# Reshaping a nanobody against a HicA family toxin

The starting design was a nanobody (VHH) modelled against a bacterial HicA family toxin from a type II toxin-antitoxin system.

Target sequence: MLKNISWRKLVQKFKRLGFDGPYSGGRHLFMVKKELKVRIPNPHRGDISKHLVAEILKQSGISMSDWESV

Starting nanobody: QVQLVETGGGLVQPGGSLRLSCTASGFPLELSLMHWVRQAPGKGLEWLSSIEAYSGDTSYADSVKGRFTISRDNAKNTLYLQMNSLQPDDTAVYFCAREPWVSRGGLFDYWGQGTQVTVSS

A model of the two together, with the target as the first chain:
Amino acid sequence: MLKNISWRKLVQKFKRLGFDGPYSGGRHLFMVKKELKVRIPNPHRGDISKHLVAEILKQSGISMSDWESV
Amino acid sequence: QVQLVETGGGLVQPGGSLRLSCTASGFPLELSLMHWVRQAPGKGLEWLSSIEAYSGDTSYADSVKGRFTISRDNAKNTLYLQMNSLQPDDTAVYFCAREPWVSRGGLFDYWGQGTQVTVSS
Repeated sequence: MLKNISWRKLVQKFKRLGFDGPYSGGRHLFMVKKELKVRIPNPHRGDISKHLVAEILKQSGISMSDWESV
Repeated sequence: QVQLVETGGGLVQPGGSLRLSCTASGFPLELSLMHWVRQAPGKGLEWLSSIEAYSGDTSYADSVKGRFTISRDNAKNTLYLQMNSLQPDDTAVYFCAREPWVSRGGLFDYWGQGTQVTVSS
């Protein structure tokens, strides 16, 4: 079940899923794995909503089961 | 499935106004960075404006600043472009486009069919 998560935990989960970063692309941070480039929400905005997490997972093709295993 | 449908184009006299609409389905506009772009006859794509996910912070190209206003209605899942003080060189096909959170090399992952705006006496 998706929950709101901290910026730090979001980044940690992506690292565990094999993404590198975060890197700076100017106004935005991003993480990369192969051809995928994931824009990371701004760290100064509090917790990341579960709805945004769901959209990012949908766009990346990461399964809920993989997301929850890390 | 993601769809974007632009409407509201047409023929208008110089100095006139139009409001374009872009209705989104398959995703909530509030979660996306959305853009308006246009393509004039015989030219490449020109970026016009963007609105940020959540905050709604807006940005404009210098060529349209002060004349065009981007906005969205999250309840209707619709993006708008209010265009004032239109001139003949604003004649173009106008597109709304989504910038994804996850990119596979492109700037935009979806855009609509476009709506024609013609400014002529």

CDR3 supplied most of the interface. Its Trp101 and Ser103 paired, backbone to backbone, with target strand residues Arg39 and Lys37, respectively. The Trp101 side chain lay against target Arg39, Pro41, Leu52 and Ile56, with Val102 and Arg104 making contacts alongside. CDR1 and CDR2 contributed too, with Leu33 resting on target Arg39 and Tyr54 on target Leu52.

Every structure and binding outcome here was computed, and none was measured. Numbering runs sequentially along each chain rather than by an antibody scheme, and residues are the nanobody's unless assigned to the target. Each variant was compared with its parent, the best design up to that point.

## 1. p.Glu30Asp and p.Arg104Ile

Carrying p.Glu30Asp and p.Arg104Ile, the nanobody was predicted to bind worse than the parent, which was retained. Ile104 still leaned on target Glu35 and Leu36 but lacked arginine's hydrogen bonds to the backbone of target Gln59 and Ser60. Position 30, in CDR1, made no lasting contact, although either substitution could have contributed.

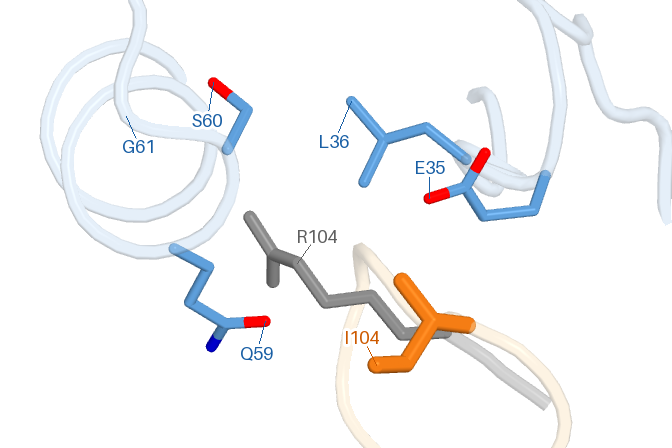
The p.Arg104Ile site, with the old side chain gray, the new one orange, and target residues including Glu35, Leu36, Gln59 and Ser60 blue. Each close-up shows one of several predicted models, with close polar atoms joined by dashes; the text counts only contacts that most of the models share.

## 2. p.Ser55Asp

With p.Ser55Asp, predicted binding improved. In CDR2, serine had only grazed target Arg45, whereas aspartate settled against it and formed a salt bridge. Pairing opposite charges probably explained the gain, and this variant became the parent.

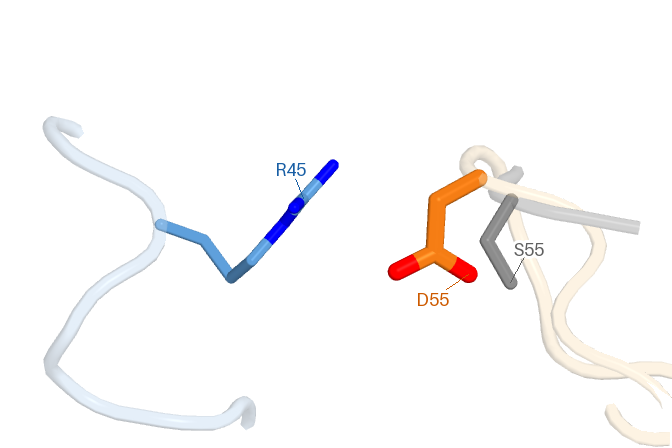
The p.Ser55Asp site with target Arg45.

## 3. p.Leu29Phe and p.Ser103Glu

For modelled binding, p.Leu29Phe with p.Ser103Glu made little difference, and neither was kept. CDR1 position 29 stayed off the interface. Glu103 preserved the backbone pairing with target Lys37 and added packing against it, but no salt bridge formed.

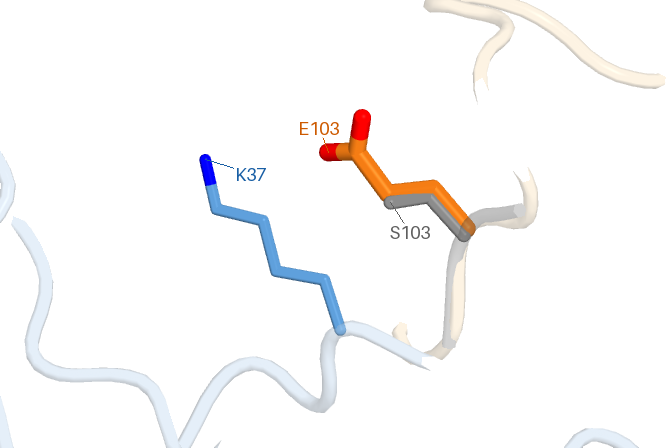
The p.Ser103Glu site with target Lys37.

## 4. p.Trp101Val and p.Arg104Asn

Adopting p.Trp101Val and p.Arg104Asn was predicted to weaken the hold on the target greatly, so the parent stood. The variant could not be placed reliably, leaving its contacts unknown. Valine plausibly covered too little of the surface that tryptophan had occupied, but its effect was not isolated.

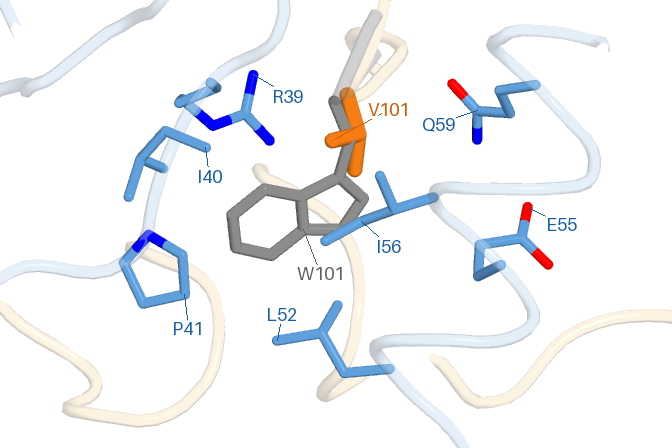
The p.Trp101Val site with target Arg39, Pro41, Leu52, Ile56 and Gln59.

## 5. p.Gly26Trp, p.Leu33Gln and p.Trp101Met

The outcome of p.Gly26Trp, p.Leu33Gln and p.Trp101Met was a large loss of predicted binding, and all were dropped. In CDR1, Trp26 merely brushed target Lys58, as glycine had, while Gln33 traded packing on target Arg39 for a hydrogen bond. Met101 retained its backbone bonds but no longer packed against target Pro41 or Gln59, suggesting that a flexible chain replaced the broad ring poorly. The Asp55 salt bridge also disappeared.

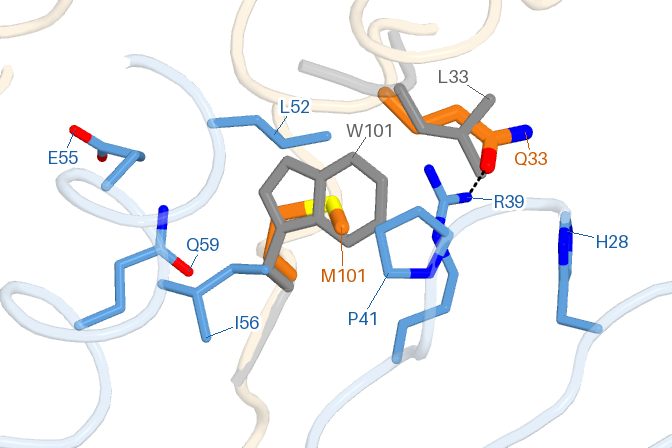
The p.Trp101Met and p.Leu33Gln sites with target Arg39, Pro41, Leu52 and Gln59.

## 6. p.Leu31Phe, p.Leu33Trp and p.Ser103Gly

Carrying p.Leu31Phe, p.Leu33Trp and p.Ser103Gly, the nanobody was expected to bind far worse and was set aside. The larger CDR1 residues reached further, Phe31 to target Leu52 and Trp33 to target His28, and Gly103 kept its backbone pairing. However, Tyr54, Asp55 and Glu99 lost contacts. The bulk may have displaced neighbouring loops, or glycine may have loosened CDR3.

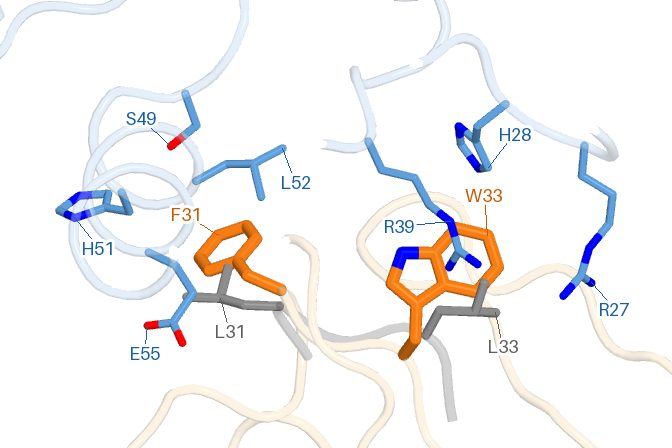
The p.Leu31Phe and p.Leu33Trp sites with target His28, Arg39, His51 and Leu52.

## 7. p.Glu30Asp

With p.Glu30Asp alone, computed binding deteriorated, and the parent stayed. Neither acid steadily touched the target. The backbone of Glu99 lost a hydrogen bond to target Arg39, but the local contacts offered no explanation.

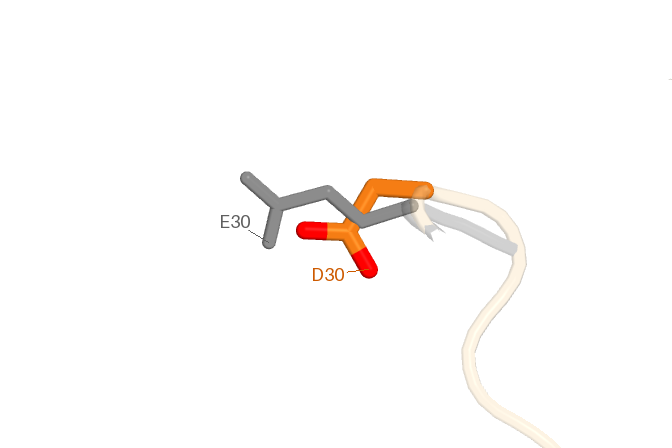
The p.Glu30Asp site, with no target residue near enough to draw.

## 8. p.Glu30Asp, p.Ala53Val and p.Ser103Glu

For predicted binding, combining p.Glu30Asp, p.Ala53Val and p.Ser103Glu was beneficial, giving a new parent. Glu103 now formed a salt bridge with target Lys37, Val53 in CDR2 came lightly against target Arg45 and Leu52, and Asp30 remained unengaged. The bridge may have helped, but no substitution could take sole credit: Asp30 had hurt alone, and Glu103 had brought no gain alongside Phe29.

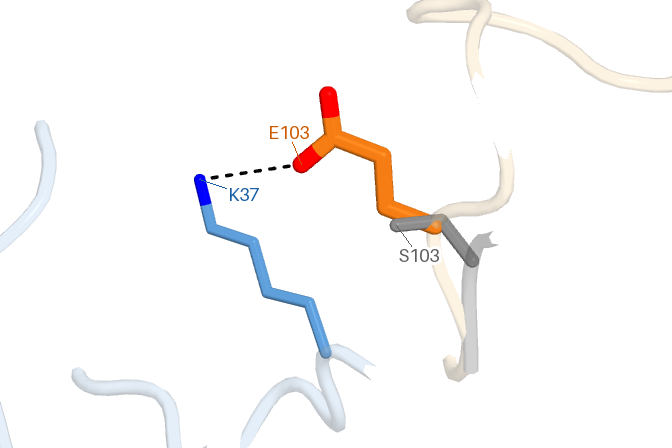
The p.Ser103Glu site with target Lys37.

## 9. p.Trp101Phe and p.Glu103Trp

With p.Trp101Phe and p.Glu103Trp in place, the target was expected to be held much more weakly, and both were discarded. Phe101 kept tryptophan's partners and added target Glu55. Trp103 still lay against target Lys37 but could not form the salt bridge. The missing charge and the smaller ring at 101 may both have mattered.

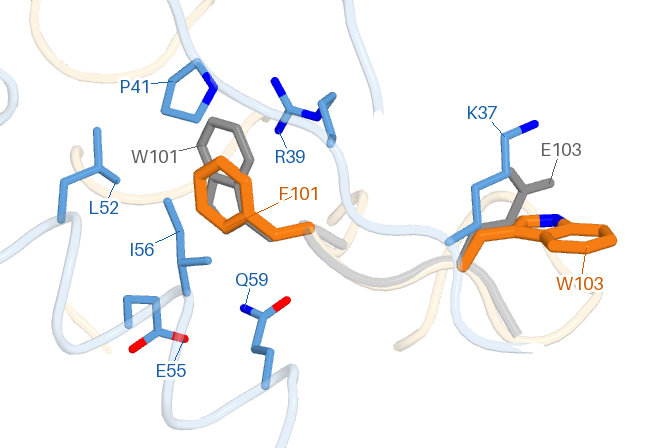
The p.Trp101Phe and p.Glu103Trp sites with target Lys37, Arg39, Pro41 and Glu55.

## 10. p.Tyr54Leu and p.Trp101Phe

The result of p.Tyr54Leu and p.Trp101Phe was a steep fall in modelled binding, leaving the parent unchanged. Tyr54 had contacted target Arg45, Ile48 and Leu52 and hydrogen-bonded to the backbone of target Ser49; leucine only skimmed target Leu52. Phe101 gained target Glu55 but lost target Pro41. Shrinking both aromatic residues apparently cost more than new polar contacts elsewhere repaid.

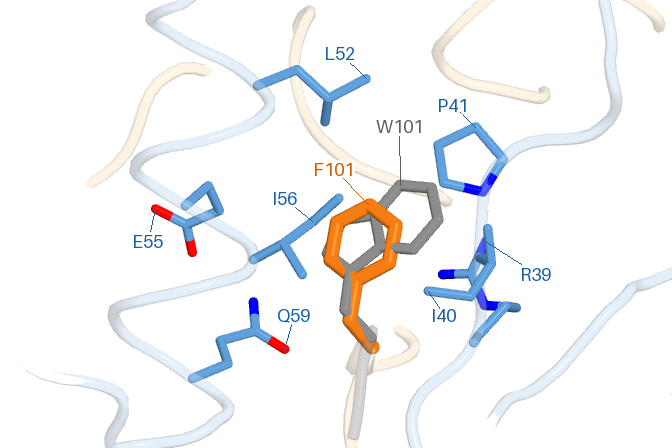
The p.Trp101Phe site with target Arg39, Pro41, Leu52 and Glu55.

## 11. p.Glu103Tyr and p.Arg104Leu

Carrying p.Glu103Tyr and p.Arg104Leu, the nanobody was predicted to bind better and became the parent. Tyr103 gave up the salt bridge but kept its other contacts with target Lys37, while also packing against and hydrogen-bonding to target Arg39. A ring tipped with a hydroxyl seemed to suit these long, basic side chains. Position 104 made only glancing contact before and after.

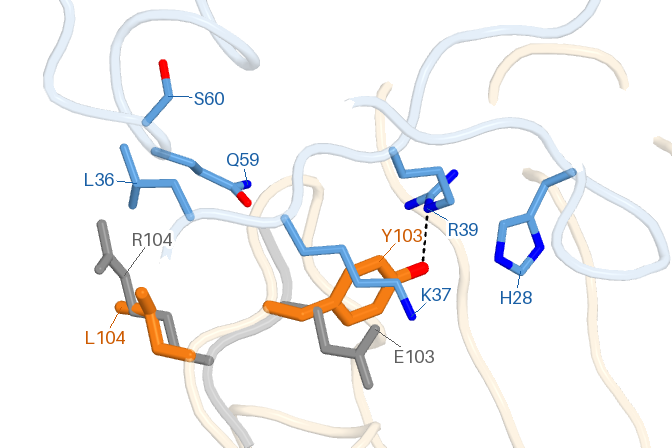
The p.Glu103Tyr and p.Arg104Leu sites with target Leu36, Lys37, Arg39 and Gln59.

## 12. p.Tyr103Ser and p.Asp109Leu

With p.Tyr103Ser and p.Asp109Leu, predicted binding declined, and neither advanced. Ser103 kept only the backbone pairing with target Lys37, while CDR3 position 109 had no stable contact in either form. Losing tyrosine's side-chain interactions was the likelier cause.

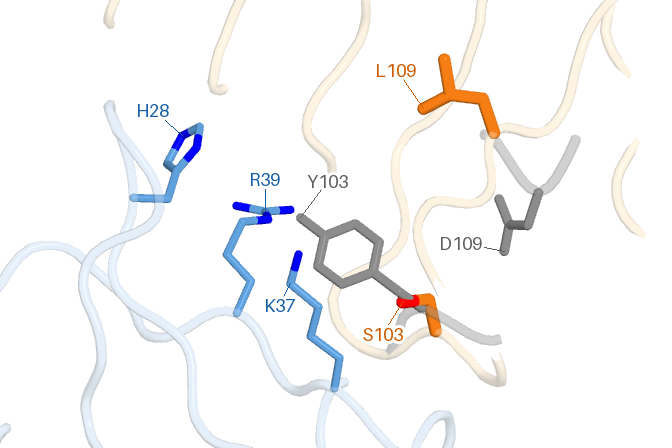
The p.Tyr103Ser and p.Asp109Leu sites with target His28, Lys37 and Arg39.

## 13. p.Tyr103Thr

For computed binding, p.Tyr103Thr was harmful, so tyrosine stayed. Threonine maintained the pairing and packing with target Lys37 but did not reach target Arg39. This single substitution supported the idea that tyrosine's longer reach mattered.

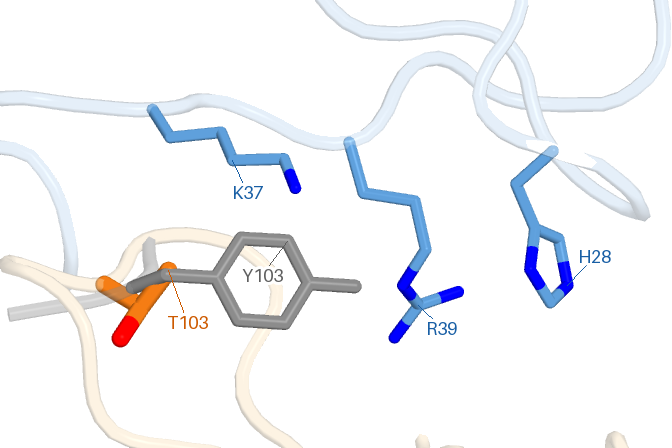
The p.Tyr103Thr site with target His28, Lys37 and Arg39.

## 14. p.Trp101Thr

Introducing p.Trp101Thr was predicted to loosen the grip on the target severely, and it was rejected. Threonine preserved the backbone hydrogen bonds but lost packing against target Pro41, Leu52 and Gln59. A small polar side chain appeared unable to cover this largely hydrophobic patch.

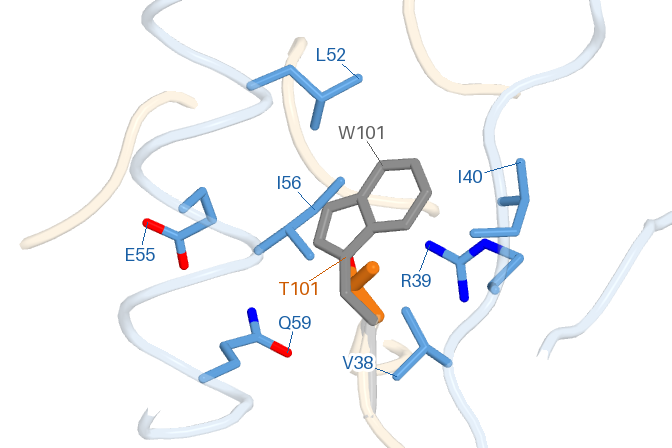
The p.Trp101Thr site with target Arg39, Leu52, Ile56 and Gln59.

## 15. p.Pro28Thr, p.Leu31Tyr and p.Ser59Asp

The outcome of p.Pro28Thr, p.Leu31Tyr and p.Ser59Asp was no real change in predicted binding, and the parent remained. Thr28 in CDR1 lost proline's contact with target Glu55, while Tyr31 matched leucine's packing against target His51, Leu52 and Glu55. Asp59 in CDR2 turned a faint contact with target Arg27 into a salt bridge. Gain and loss may have cancelled.

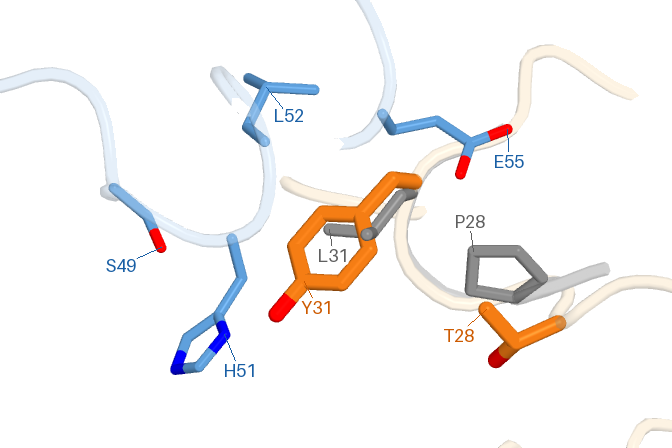
The p.Leu31Tyr and p.Pro28Thr sites with target Ser49, His51, Leu52 and Glu55.

## 16. p.Trp101Phe

Carrying only p.Trp101Phe, the nanobody was modelled as binding worse, so tryptophan was kept. Phenylalanine retained the backbone bonds and picked up target Glu55 but lost target Pro41. Aromatic character alone seemed insufficient without the larger indole.

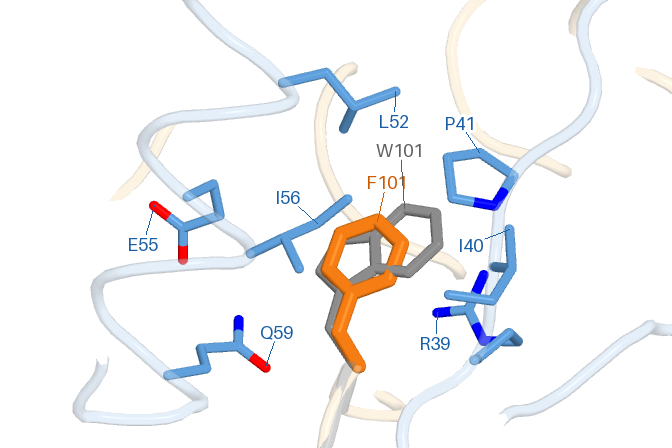
The p.Trp101Phe site with target Arg39, Pro41, Glu55 and Ile56.

## The final design and its lessons

Variant 11 was the best overall, carrying p.Glu30Asp, p.Ala53Val, p.Ser55Asp, p.Ser103Tyr and p.Arg104Leu relative to the start. It was predicted to bind far better than the starting design, with a confidently modelled interface.

Final nanobody: QVQLVETGGGLVQPGGSLRLSCTASGFPLDLSLMHWVRQAPGKGLEWLSSIEVYDGDTSYADSVKGRFTISRDNAKNTLYLQMNSLQPDDTAVYFCAREPWVYLGGLFDYWGQGTQVTVSS

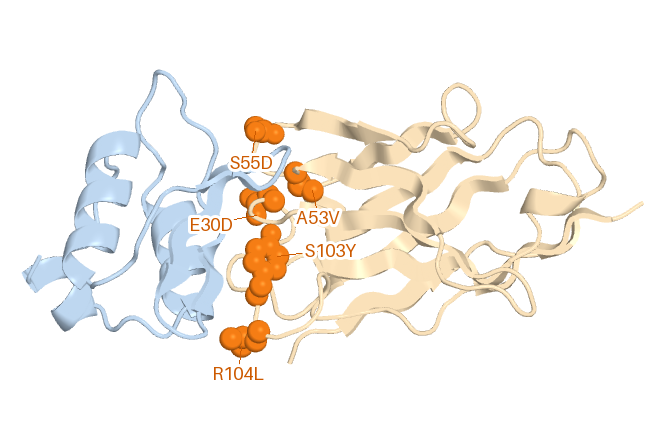
The whole final complex, with the target pale blue, the nanobody pale orange and side chains that differ from the start as orange spheres.

The predictions favored a CDR3 that paired its backbone with target Lys37 and Arg39 and carried tryptophan at 101, spanning target Arg39 and Pro41 and the helix bearing Leu52, Ile56 and Gln59. They preferred tyrosine at 103, where it engaged both basic strand residues. Nonpolar Pro28, Leu31, Leu33 and Val102 supplied surrounding packing, though none was tested alone, and the backbones of Glu99 and Pro100 also held target Arg39. Aspartate at 55 helped when introduced, although its salt bridge was not among the final design's steady contacts.

The predictions argued most strongly against replacing Trp101, since every variant that did so fared worse. They also disfavored shrinking Tyr103 and, less conclusively, replacing Tyr54 with leucine or making Leu33 polar or bulky. Extra contacts at the rim did not by themselves ensure better predicted binding.